Engineer: The target is a bacterial enzyme of the catechol 2,3-dioxygenase-like lactoylglutathione lyase family, and the starting design is a 92-residue minibinder.

Target: MTRVLRLHHVAIVVQDLEASTAWYSEHFGFVHQYDYSLPGSRATMLVHGEARIELIQAEGSTPITPQRQDVGTTLRSGGVNHLALGTDDLEATIALLEAAGVEIVIRPADVPNDSGDRFAFIRDNERMLVELLQPAV

Starting design: SRAAELKRAQRLFAKMKNFLKQLIDAVKDEMKEYPGDKEDQADFKYSLKAHKEMLAEVKKAEKKYNKLFAAGDPEAEVVLQNTIAKVMQIFI

How does the design sit?

Analyst: The structures and outcomes here are all model predictions, so experiments might show something different. The binder has three helices. Its Phe19, Val87, Met88 and Phe91 cover a hydrophobic patch formed by target Val111, Pro112 and Phe119, while its last residue, Ile92, meets target Val71, Leu75 and Phe121. Salt bridges join binder Arg8 to target Asp114 and binder Glu30 to target Arg123. Each trial is compared with the template, the best design so far.

Engineer: What happens with p.Ile84Glu and p.Phe91Ile together?

Analyst: The design is far less likely to bind, by the model. In the template, Ile84 on the third helix rests against target Asn113, and Phe91 in the tail covers the hydrophobic patch. The variant cannot be placed reliably, so its contacts are unknown. The added charge or the lost ring could be responsible, but this trial cannot separate them.

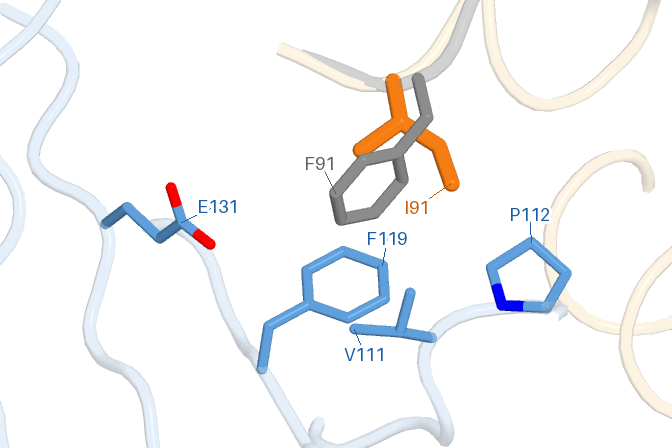
The p.Phe91Ile site, with the old side chain in gray, the new one in orange, and target Val111, Pro112, Phe119 and Glu131 in blue. Each close-up shows one of several predicted models, with close polar atoms joined by dashes; the text follows the consensus of the predictions, so the two can differ.

Engineer: And p.Ile84Tyr alone?

Analyst: It is predicted to impair binding severely. No dependable arrangement of the complex emerges to show what replaces the isoleucine's contact with target Asn113. The larger ring may not fit a space that suits a compact aliphatic side chain.

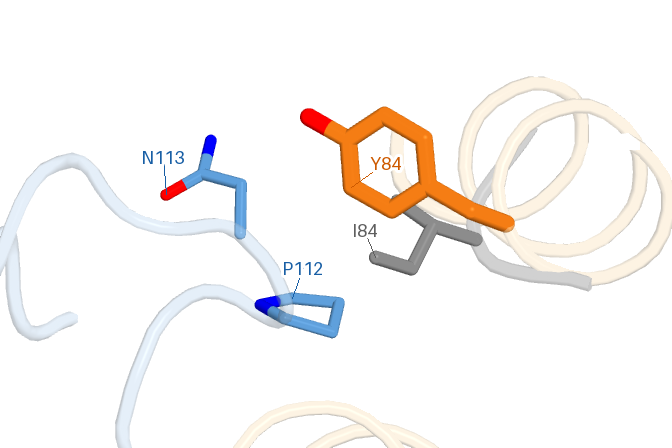
Binder p.Ile84Tyr beside target Pro112 and Asn113.

Engineer: What about p.Phe91Trp?

Analyst: Predicted binding is about the same, and the template keeps phenylalanine. Both rings lie against target Val111, Pro112 and Phe119, which suggests that this tail position has room for a larger aromatic but gains nothing from it.

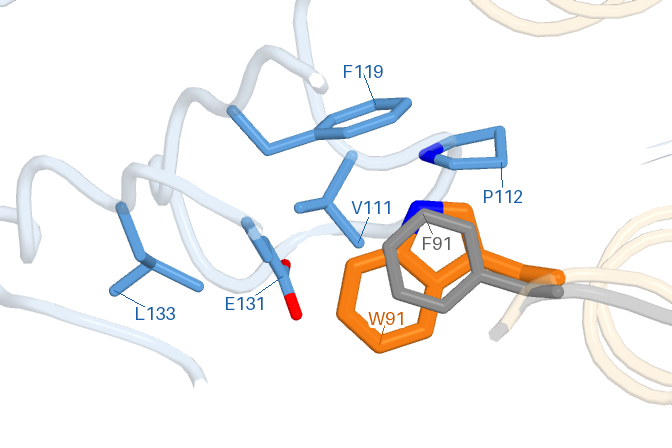
Binder p.Phe91Trp with target Val111, Pro112, Phe119, Glu131 and Leu133.

Engineer: How does p.Phe19Met fare, on the first helix?

Analyst: By the model, that variant is much less likely to bind. Phenylalanine sits against target Pro112 and Phe119, whereas with methionine the binder's placement is uncertain. Methionine is also hydrophobic, so the flat, rigid shape of the ring probably matters.

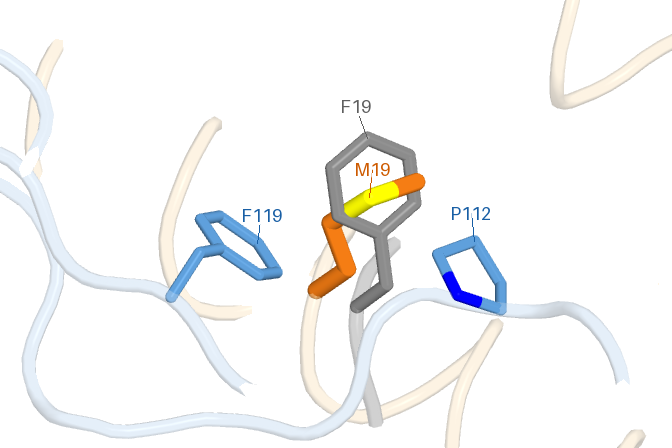
Binder p.Phe19Met near target Pro112 and Phe119.

Engineer: And p.Phe19His?

Analyst: This too is predicted to impair binding greatly, again leaving no trustworthy contacts to inspect. Histidine offers target Pro112 and Phe119 a ring, but a smaller, more polar one. Taken with methionine, it suggests that the position needs both aromatic shape and a hydrophobic face.

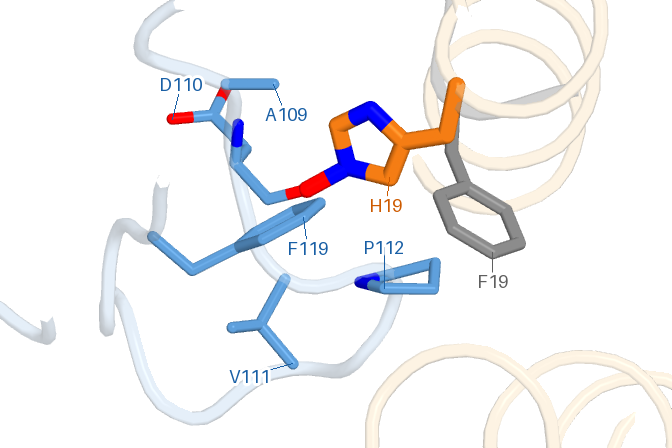
Binder p.Phe19His with target Ala109 through Pro112 and Phe119.

Engineer: What does p.Tyr46Gln do on the second helix?

Analyst: It leaves predicted binding essentially unchanged and is not kept. Neither side chain holds a lasting contact with the target, which may explain the tolerance. Binder Val27 loses touch with target Gly72 at no evident cost.

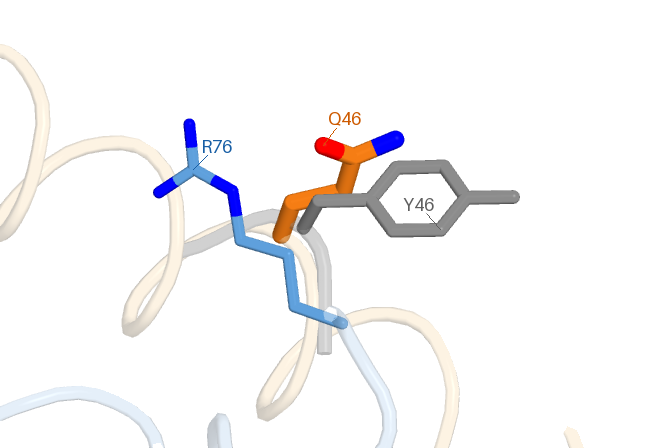
Binder p.Tyr46Gln shown with target Arg76.

Engineer: What comes of pairing p.Lys15Ala with p.Ile90Val?

Analyst: The pair is predicted to improve binding, and both mutations enter the template. On the first helix, Lys15 lies against target Asp110, while Ala15 meets target Pro112. On the third, either residue at position 90 only grazes target Leu75. Elsewhere, binder Ile92 gains target Thr74, while binder Val27 and Met88 lose target Gly72 and Val111, respectively. A small, helix-favoring alanine may suit the edge of the hydrophobic patch, but neither mutation can be credited alone.

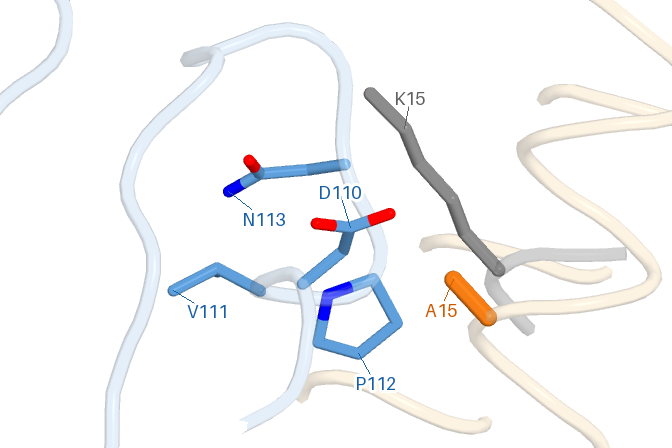
Binder p.Lys15Ala beside target Asp110, Val111, Pro112 and Asn113.

Engineer: Further along the first helix, what about p.Glu30Asn?

Analyst: The model makes it less likely to bind. In the current template, Glu30 forms salt bridges with target Arg123 and Arg127, and neutral asparagine replaces these with hydrogen bonds. Some contacts appear elsewhere, but binder Val87 and Phe91 come away from target Pro112, and binder Ile92 from target Val71. The cost may lie in the lost charge pairing, the looser hydrophobic packing, or both.

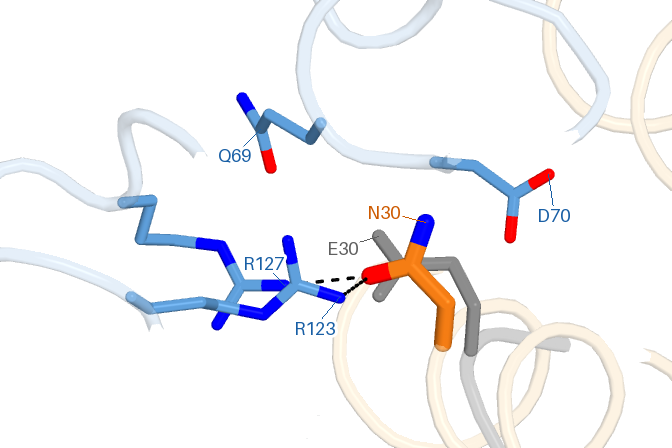
Binder p.Glu30Asn with target Gln69, Asp70, Arg123 and Arg127.

Engineer: And p.Glu30Asp?

Analyst: It is also predicted to impair binding. Aspartate keeps the salt bridges, but its charge sits near the like charge of target Glu103. Binder Val87 loses target Pro112, and binder Ile92 loses target Val71 and Phe121. Pairing with the arginines appears insufficient, perhaps because the shorter side chain shifts how the binder sits.

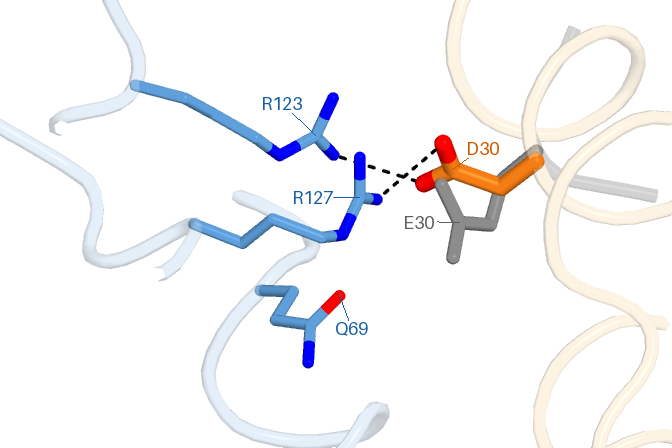
Binder p.Glu30Asp with target Gln69, Arg123 and Arg127.

Engineer: What is the effect of p.Arg8His, early in that helix?

Analyst: Binding becomes less likely, by the model, so arginine stays. Its salt bridge to target Asp114 gives way to a hydrogen bond. Histidine is shorter and mostly uncharged at neutral pH, which probably makes it a poorer partner for the carboxylate.

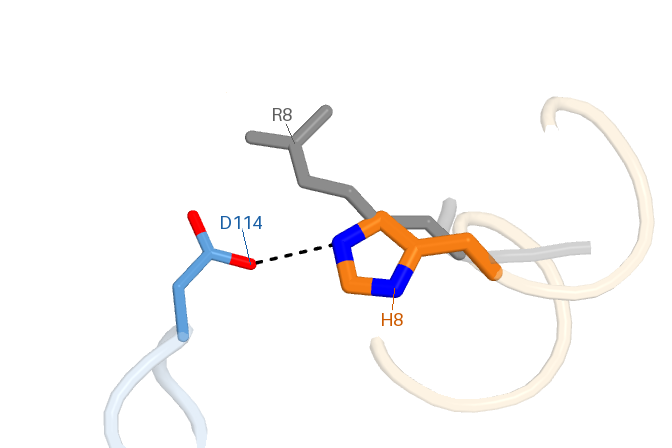
Binder p.Arg8His and target Asp114.

Engineer: How about p.Glu30Met?

Analyst: That mutation is predicted to improve binding and joins the template. Methionine gives up the salt bridges to target Arg123 and Arg127 and lies along target Pro66, Gln69 and Asp70. Binder Glu33 now pairs with target Arg127, binder Tyr34 hydrogen-bonds to target Gln69, and binder Val27 reaches target Asp70, although binder Val87 and Ile92 shed some contacts. Given the asparagine and aspartate results, a long nonpolar side chain seems to suit this spot better than a polar one engaging the arginines.

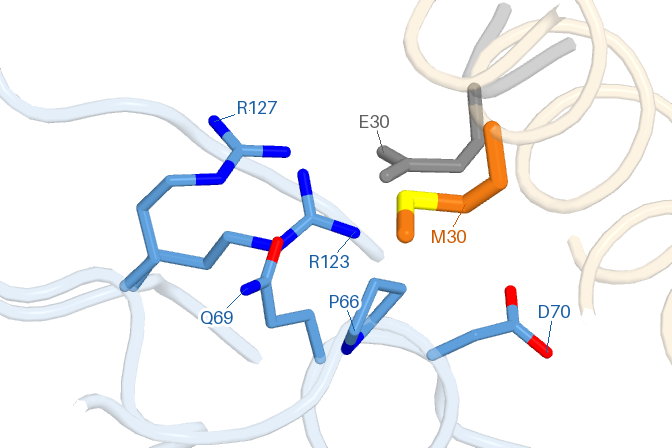
Binder p.Glu30Met among target Pro66, Gln69, Asp70, Arg123 and Arg127.

Engineer: What does p.Gln81Lys do on the third helix?

Analyst: The design is about as likely to bind as before, by the model, and the template stands. Glutamine only brushes target Asp114, and lysine makes no persistent contact, so the added positive charge seems to find no partner.

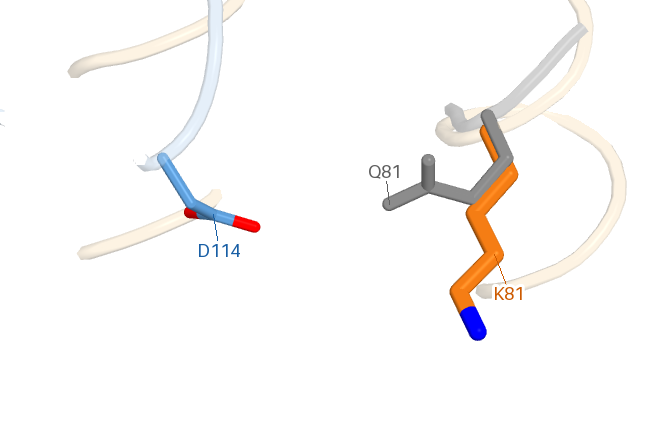
Binder p.Gln81Lys shown with target Asp114.

Engineer: And p.Ala42Glu on the second?

Analyst: It makes no appreciable difference to predicted binding and is left out. Neither residue engages the target in a sustained way, which probably explains why the added size and charge matter so little.

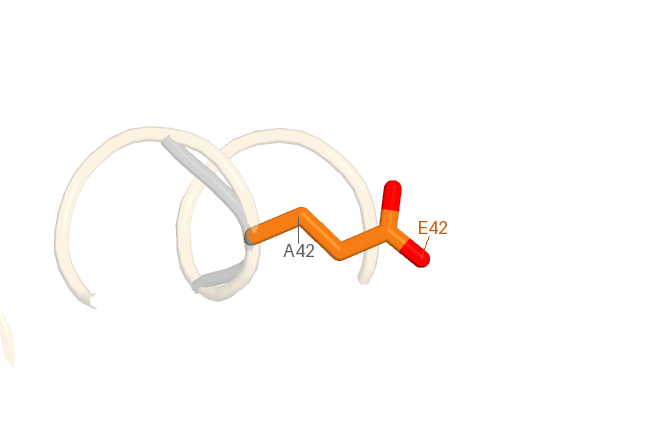
Binder p.Ala42Glu, with no target residue near enough to draw.

Engineer: At the end of the chain, what happens with p.Ile92Pro?

Analyst: The design is more likely to bind, by the model, and becomes the template. Before this mutation, Ile92 touches target Leu75 and His82. Proline nestles against target Val71, Leu75 and Phe121, and binder Val87 regains target Pro112, though binder Glu33 loses its salt bridge to target Arg127. The compact ring may steady the tail on this hydrophobic surface, and in a terminal loop it has no helix to break.

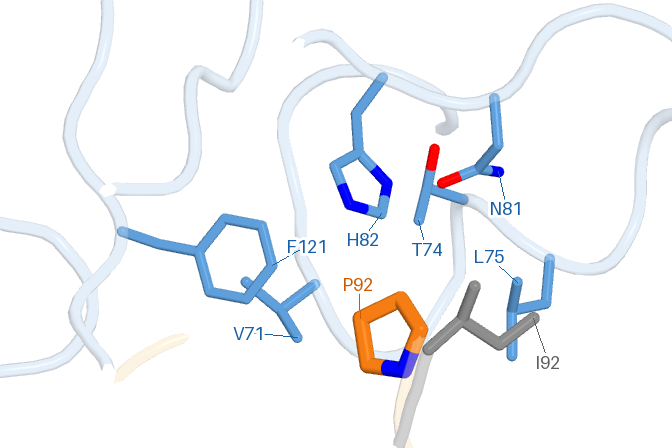
Binder p.Ile92Pro with target Val71, Thr74, Leu75, Asn81, His82 and Phe121.

Engineer: Back on the first helix, what about p.Val27Tyr?

Analyst: It is predicted to impair binding sharply, so valine remains. Valine touches target Asp70. Tyrosine keeps that contact, adds target Gly72 and Thr73, and hydrogen-bonds to the backbone of that glycine, with further contacts appearing elsewhere. These gains do not explain the result, though a bulky ring might crowd the target loop.

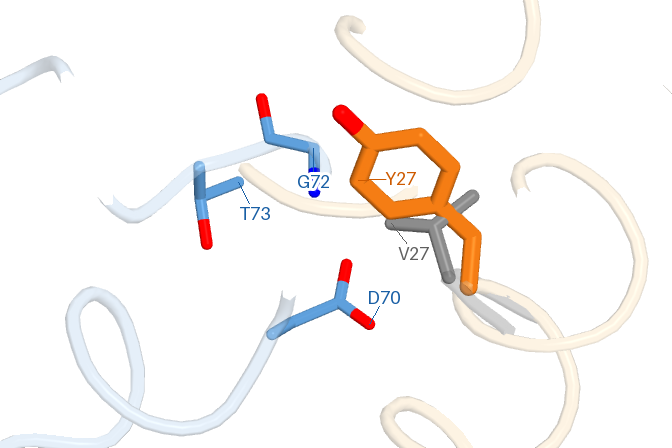
Binder p.Val27Tyr beside target Asp70, Gly72 and Thr73.

Engineer: And p.Tyr46Val?

Analyst: Predicted binding holds about level, and the template is unchanged. Here tyrosine just skims target Arg76, while valine has no stable contact. Binder Glu33 comes against target Arg127 and binder Val27 leaves target Asp70. As with glutamine, the position seems to contribute little.

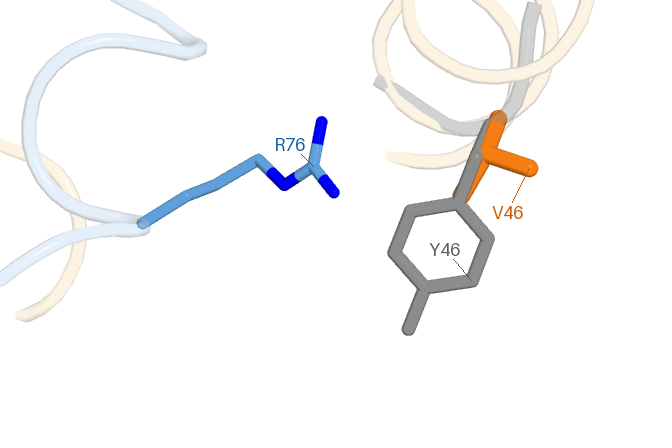
Binder p.Tyr46Val shown with target Arg76.

Engineer: Which design ranks highest overall?

Analyst: The one carrying p.Lys15Ala, p.Glu30Met, p.Ile90Val and p.Ile92Pro. By the model, it is far more likely to bind than the starting design, and its interface is predicted with confidence.

Its sequence: SRAAELKRAQRLFAAMKNFLKQLIDAVKDMMKEYPGDKEDQADFKYSLKAHKEMLAEVKKAEKKYNKLFAAGDPEAEVVLQNTIAKVMQVFP

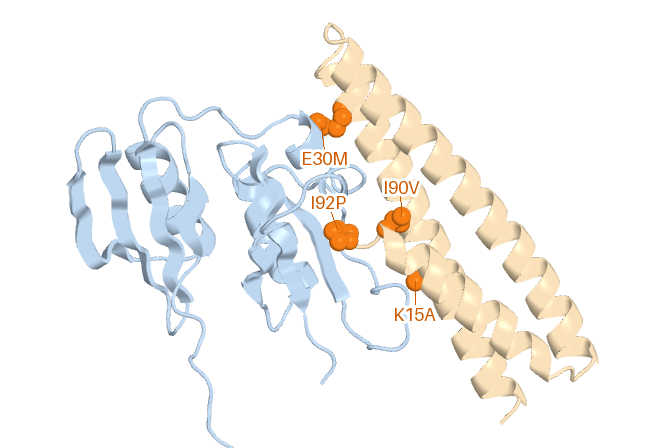
The whole final complex, with the target in pale blue, the binder in pale orange, and side chains that differ from the start as orange spheres.

Engineer: What does this target want from a binder?

Analyst: The predictions favor hydrophobic cover for target Val111, Pro112 and Phe119. On the binder, that means phenylalanine at 19 and phenylalanine or tryptophan at 91, supported by Val87 and Met88, with Ile84 against target Asn113. Binder Ala15 borders this patch, though its benefit is seen only together with Val90. Proline is favored at binder position 92, facing target Val71, Leu75 and Phe121, and methionine at 30, along target Pro66, Gln69 and Asp70.

Among polar contacts, the predictions favor binder Arg8 opposite target Asp114. The final model also pairs binder Asp43 with target Arg76 and hydrogen-bonds binder Gln22 to the backbone of target Arg107, though no trial tests these.

Binder positions 42, 46 and 81 tolerate the mutations tried without predicted gain. The predictions argue against methionine or histidine at 19, histidine at 8, short polar side chains at 30, and bulky tyrosine at 27 or 84, where compact aliphatic residues are preferred.